Side-chain substitutions in a nanobody against a plant cystatin

The target is a cystatin domain-containing protein from Tetracentron sinense.

Target sequence: MAIVEVNVGNWRATLTGVWEPIIDVKNPHVLEIGEFAVTEHNKEAKTHLKFKSVVRGATQIVAAGVNYLLVVAAMDGGVTKYYEAGVYESCMGYKKLTSFNNILG

Starting nanobody, numbered sequentially rather than by an antibody scheme: QVQLQESGGGLVQAGGSLRLSCAASGSISSKSLWTWYRQAPGKQREWVATMWASGTTMYASSVEGRFTLSRDNAKNTVYLQMNSLKPEDTAVYYCNLFQAPRDYWGQGTQVTVSS

A model of the two together, with the target as the first chain:
Amino acid sequence: MAIVEVNVGNWRATLTGVWEPIIDVKNPHVLEIGEFAVTEHNKEAKTHLKFKSVVRGATQIVAAGVNYLLVVAAMDGGVTKYYEAGVYESCMGYKKLTSFNNILG
Amino acid sequence: QVQLQESGGGLVQAGGSLRLSCAASGSISSKSLWTWYRQAPGKQREWVATMWASGTTMYASSVEGRFTLSRDNAKNTVYLQMNSLKPEDTAVYYCNLFQAPRDYWGQGTQVTVSS
Repeated sequence: MAIVEVNVGNWRATLTGVWEPIIDVKNPHVLEIGEFAVTEHNKEAKTHLKFKSVVRGATQIVAAGVNYLLVVAAMDGGVTKYYEAGVYESCMGYKKLTSFNNILG
Repeated sequence: QVQLQESGGGLVQAGGSLRLSCAASGSISSKSLWTWYRQAPGKQREWVATMWASGTTMYASSVEGRFTLSRDNAKNTVYLQMNSLKPEDTAVYYCNLFQAPRDYWGQGTQVTVSS
């Protein structure tokens, strides 16, 4: 049981998981999730993307944690590219990359 | 350059329905993000709904269950089906297209819901 932006002991009431936009994409925890997504993708795809920033995102609070859906910017060989990344974070702090796809731009 | 045109707004009685369209011209990526915002007079613009590049749809809690996004890739158009309309849905509705790294905006379409 964890709620990332509230962080302190109480579950939010919405268990069906309404997605909410992330207002501050420069929030340190949001950046940590974005960097985790790039790092895990690099391990799985054997690539060398360098995380830059989160452009936008949304969170969905669920019973055991939080789903993130982010647009992340990352460097690929000196070129900035954009990716739609999904990450699940459990209330115990376990994180899992759930999706990672290039978006053109 | 990309240009967006919203349409489908108008006057409708409470409980009624409208379908908004946002048609894009120019070079459009199928991996773009589409968002609807709305702004009522004297209020700040608020987020309504987003369709992510993956096709995942998200809705503000105030419209969840009443509004539905859909997309026609052949026409480069996204639709917002608005059912069970309420007077508080009255606003100018704006379409945004994020085609990295740029945002494109339409000029808006007025929706007025009378009680």

All structures and effects on binding described here were computed, not measured.

For predicted binding, p.Ser54Arg in the binder's CDR2 was harmful. Ser54 had hydrogen-bonded to target Glu84 through both backbone and side chain. Arginine lost those bonds and lay against target Asn101 instead. Despite its complementary charge, it was probably too long to replace a compact hydroxyl donor. The starting design remained the reference.

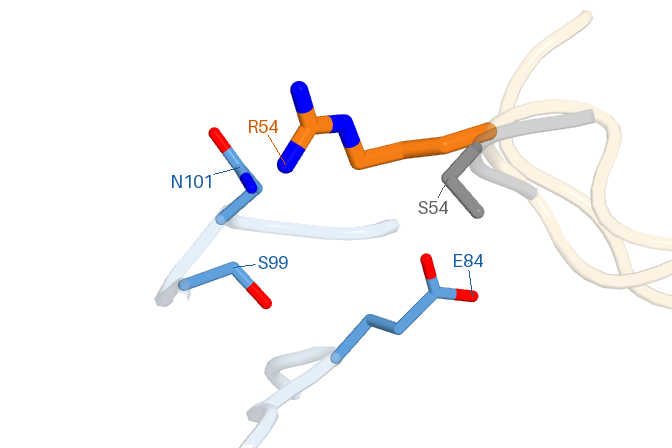
The p.Ser54Arg site with target Glu84, Ser99 and Asn101; close-ups show old side chains in gray, new ones in orange and target residues in blue. Here and below, any dashes link polar atoms that lie close in one sampled model; a bond that most other predictions lack is treated as absent in the text.

The next variant combined p.Ser30Asp in CDR1 with p.Gln99Asn in CDR3 and was predicted to bind more strongly than the reference. Binder position 30 had no stable contact before or after, while position 99 exchanged a glancing touch on target Leu104 for one on Gly105. These contacts did not explain the gain or single out either substitution. Both were carried forward.

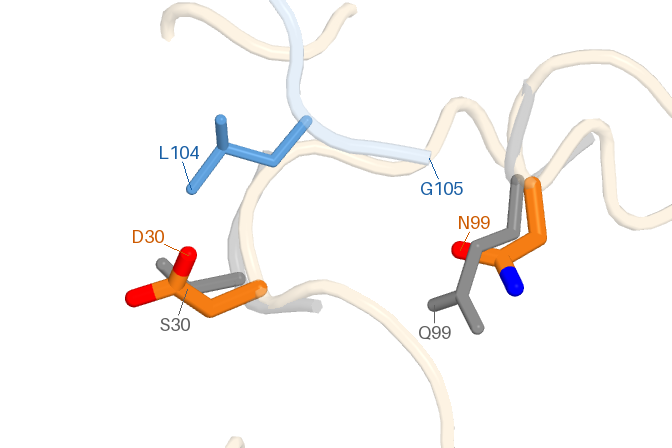
Substitutions p.Ser30Asp and p.Gln99Asn with target Leu104 and Gly105.

In CDR3, p.Pro101Phe presumably made the binder far inferior to the reference. Pro101 had rested against target Tyr82, but the variant could not be placed reliably on the target. Proline offers a small nonpolar surface and restricts the backbone, so phenylalanine may have both crowded the site and loosened the loop.

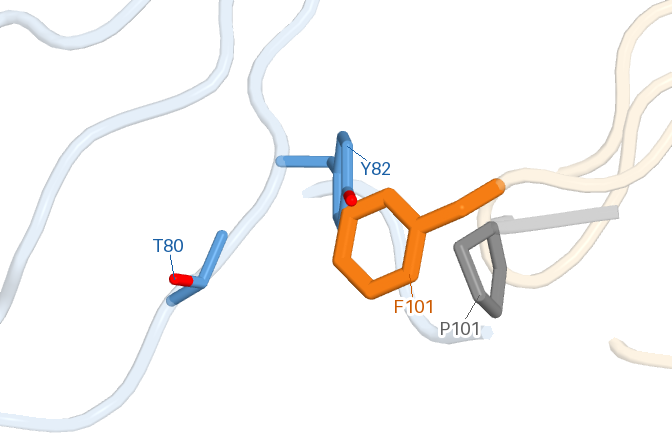
The p.Pro101Phe variant laid onto the earlier design's pose, with target Thr80 and Tyr82.

The p.Phe98Pro form of the binder was predicted to grip the target much less tightly. Phe98, in CDR3, had lain against Val55 and Arg56 on a target strand. No dependable binding arrangement emerged with proline, which lacks the aromatic ring's reach and may also have distorted the backbone.

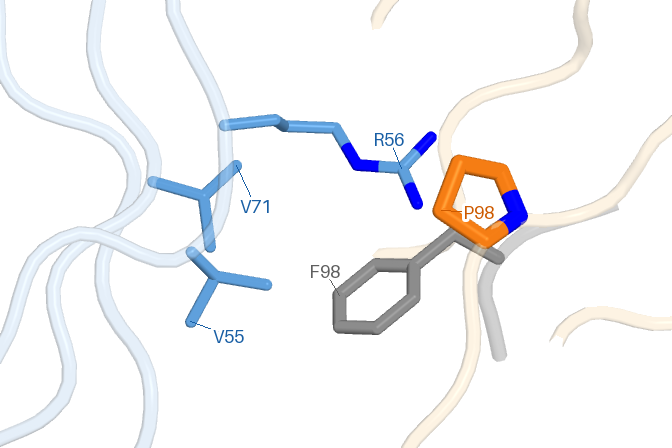
The p.Phe98Pro variant laid onto the earlier design's pose, with target Val55, Arg56 and Val71.

At the same position, p.Phe98Met was detrimental to modelled binding. Methionine still reached target Val55 and Arg56, so hydrophobic contact alone seemed insufficient. A flat, rigid ring probably fitted the valine and the long arginine side chain better than a flexible chain did.

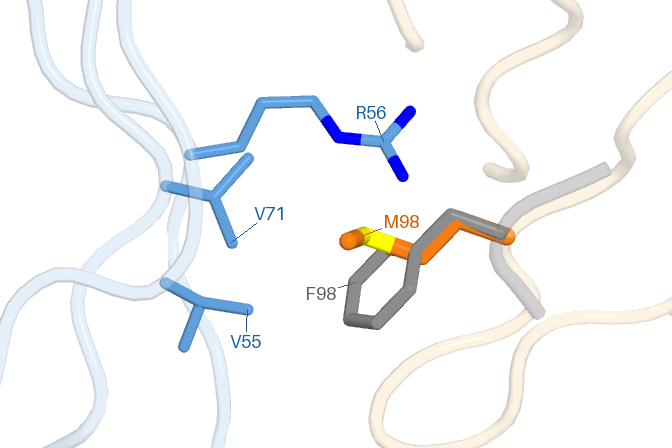
Substitution p.Phe98Met with target Val55, Arg56 and Val71.

A variant carrying p.Ala100Ser and p.Asp103Asn, both in CDR3, was expected to bind far more weakly than the reference. Ala100 had contacted target Tyr82, and Asp103 had formed a salt bridge with target Arg56. The variant's position on the target was uncertain. Making a small nonpolar contact polar and neutralizing a paired charge could each have contributed.

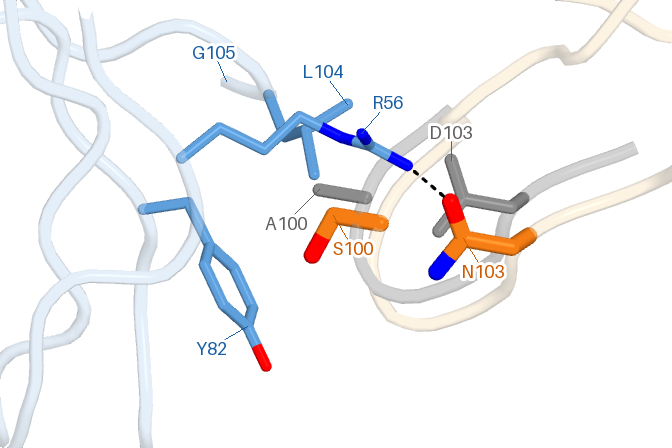
Substitutions p.Ala100Ser and p.Asp103Asn with target Arg56, Tyr82, Leu104 and Gly105.

In CDR1, p.Leu33Ile yielded a binder predicted to be superior to the reference. Leucine had pressed against target Arg56 and Val71, whereas isoleucine only grazed Val71, Glu84 and Ile103. Binder Trp52 also lost its contact with target Leu70. Lighter contact was no obvious advantage, but binder Phe98 now also reached target Val71 and Ile103, so the altered branching may have helped neighboring side chains settle. This variant became the reference.

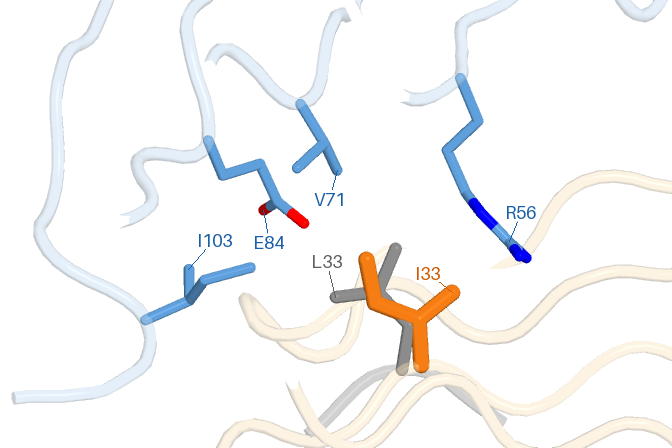
Substitution p.Leu33Ile with target Arg56, Val71, Glu84 and Ile103.

With p.Phe98Tyr, the binder's computed grip on the target was looser. Tyrosine kept the contacts with target Val55 and Arg56 but lost those with Val71 and Ile103. Its hydroxyl was probably hard to accommodate among these nonpolar side chains, suggesting that the site favored a plain phenyl ring over even a close relative.

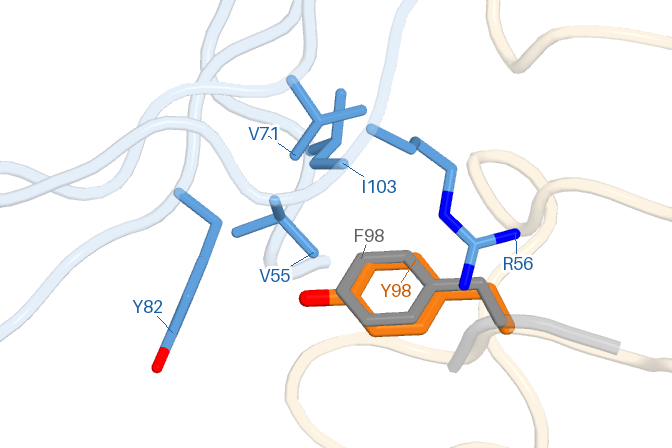
Substitution p.Phe98Tyr with target Val55, Arg56, Val71, Tyr82 and Ile103.

Together, p.Ala100Thr and p.Asp103Asn were very harmful to predicted binding. In the reference, Ala100 sat against target Tyr82 and Leu104, and Asp103 paired with target Arg56. The variant had no reliable placement. Threonine added bulk and polarity, but because the acidic charge was again removed, its own effect remained unknown.

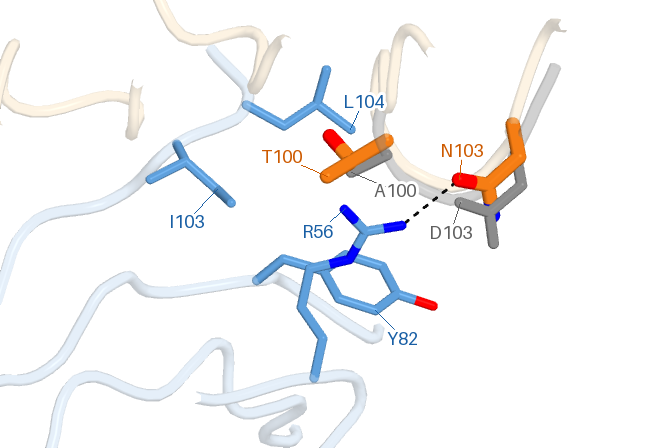
Substitutions p.Ala100Thr and p.Asp103Asn with target Arg56, Tyr82, Ile103 and Leu104.

The variant pairing p.Ser54Gly with p.Pro101Arg was predicted to bind much more weakly than the reference. Glycine removed the hydroxyl that bonded to target Glu84, and arginine replaced the compact ring beside target Tyr82 with a long, charged chain. The complex could not be modelled with confidence, and either substitution might have been responsible.

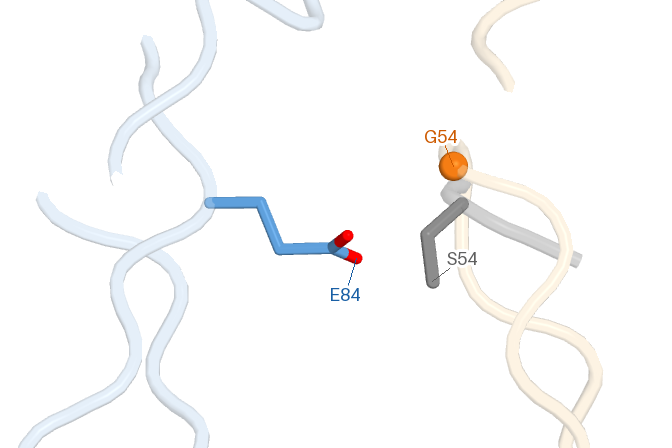
The p.Ser54Gly site with target Glu84.

On its own, p.Asp103Gly presumably left the binder far inferior to the reference. The salt bridge to target Arg56 disappeared, and glycine made no lasting contact in its place. Added backbone flexibility may have played a part, but loss of the charge pair was the simplest explanation, and it also fitted both variants containing p.Asp103Asn.

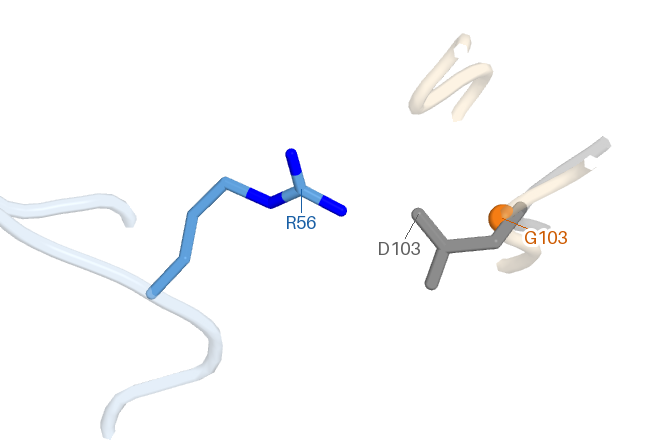
Substitution p.Asp103Gly with target Arg56.

The p.Thr56Ile form, altered in CDR2, was expected to hold the target more tightly. Threonine had made no consistent contact, while isoleucine brushed target Leu69. Exchanging a hydroxyl for more hydrocarbon may have extended the nonpolar patch that binder Trp52 and Met58 formed around that leucine, although the new contact was light. The substitution was kept in the reference.

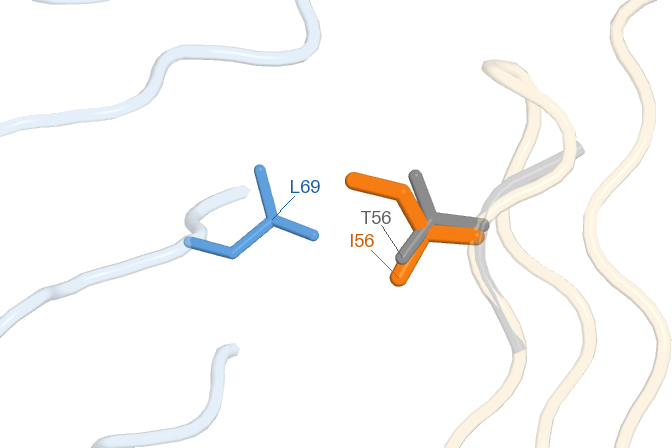
Substitution p.Thr56Ile with target Leu69.

For modelled binding, p.Met58Lys in CDR2 was highly damaging. Methionine had nestled against target Trp19, Ala58 and Leu69. Lysine retained only Trp19, and binder Trp52 lost contact with target Arg56. The side chains are similar in length, so the likely problem was placing a charge on a hydrophobic patch.

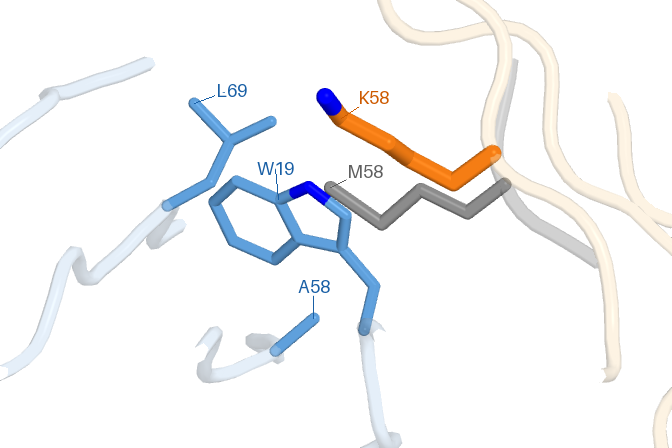
Substitution p.Met58Lys with target Trp19, Ala58 and Leu69.

A variant with p.Ser29Asp in CDR1 bound more weakly than the reference in the predictions. Serine had skimmed target Ile103, aspartate skimmed Leu104 instead, and binder Phe98 lost its contact with target Ile103. A carboxylate may have been poorly suited to this nonpolar stretch of loop, with consequences for packing nearby.

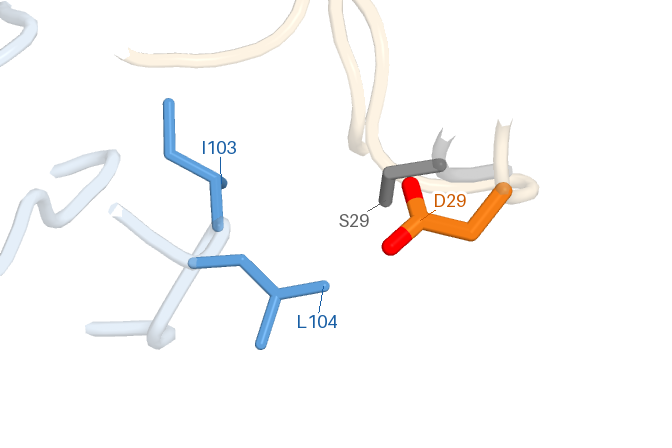
Substitution p.Ser29Asp with target Ile103 and Leu104.

Combining p.Ser29Asn with p.Phe98Asp gave a binder predicted to be far inferior to the reference, with no clear docking position. Ser29 had been at the margin of target Ile103, whereas Phe98 had by now engaged target Val55, Arg56, Val71, Tyr82 and Ile103. Replacing that ring with a small, charged group was the likelier cause, though the pair did not isolate it.

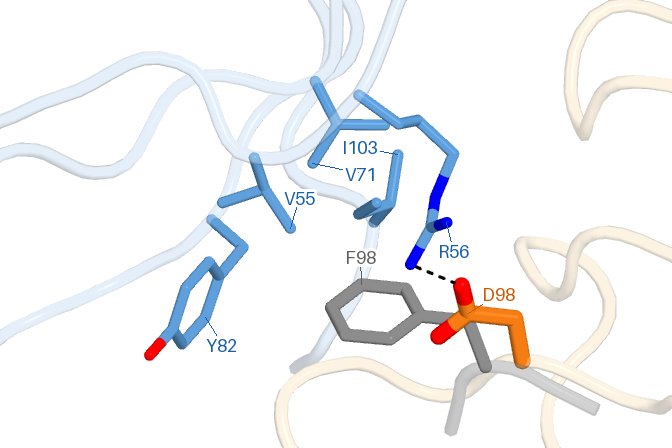
The p.Phe98Asp site with target Val55, Arg56, Val71, Tyr82 and Ile103.

The form carrying p.Tyr59Lys in CDR2 and p.Pro101Val in CDR3 had a much weaker computed grip. Tyr59 had lightly touched target Trp19, Pro101 had leaned on target Tyr82, and the variant's binding geometry was unresolved. Valine is nonpolar but lacks proline's backbone constraint, which may have mattered, although the lysine could also have contributed.

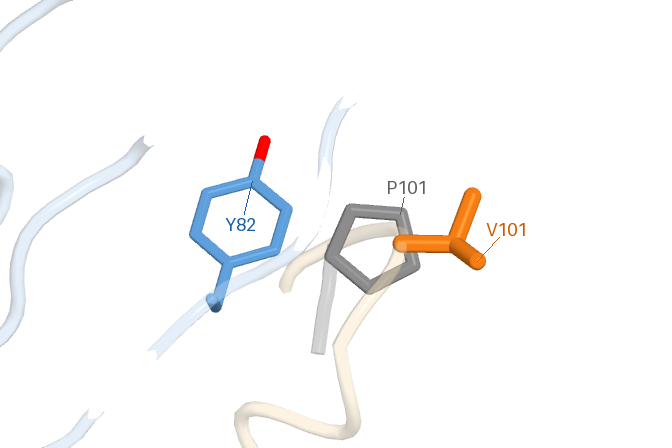
The p.Pro101Val site with target Tyr82.

The best design carried p.Ser30Asp, p.Leu33Ile, p.Thr56Ile and p.Gln99Asn. It was predicted to bind far better than the starting nanobody, with a confidently modelled interface.

Final sequence: QVQLQESGGGLVQAGGSLRLSCAASGSISDKSIWTWYRQAPGKQREWVATMWASGITMYASSVEGRFTLSRDNAKNTVYLQMNSLKPEDTAVYYCNLFNAPRDYWGQGTQVTVSS

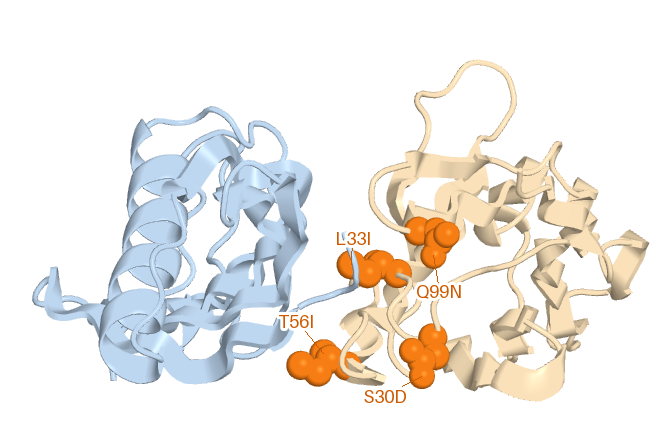
The whole final complex, with the target in pale blue, the binder in pale orange and side chains that differ from the start as orange spheres.

For this target, the predictions favored nonpolar packing across its strands and adjoining loops, anchored by polar contacts to target Arg56 and Glu84. In CDR3, they favored phenylalanine at 98 against target Val55, Arg56, Val71, Tyr82 and Ile103, an acidic residue at 103 for target Arg56, and proline at 101 beside target Tyr82. In CDR2, they favored a small hydroxyl donor at 54 for target Glu84 and an uncharged, hydrophobic side chain at 58 for target Trp19, Ala58 and Leu69.

Binder Lys31, Trp47, Trp52, Ala53 and Ala100 also carried the interface, but none was varied alone, so their requirements remained open. The predicted gains came from lightly contacting or noncontacting positions, with isoleucine favored at 33 and 56. The predictions argued against replacing the binder's Phe98, Pro101 or Asp103, putting a long side chain at 54, or introducing lysine at 58 or aspartate at 29, where the facing target surface was nonpolar.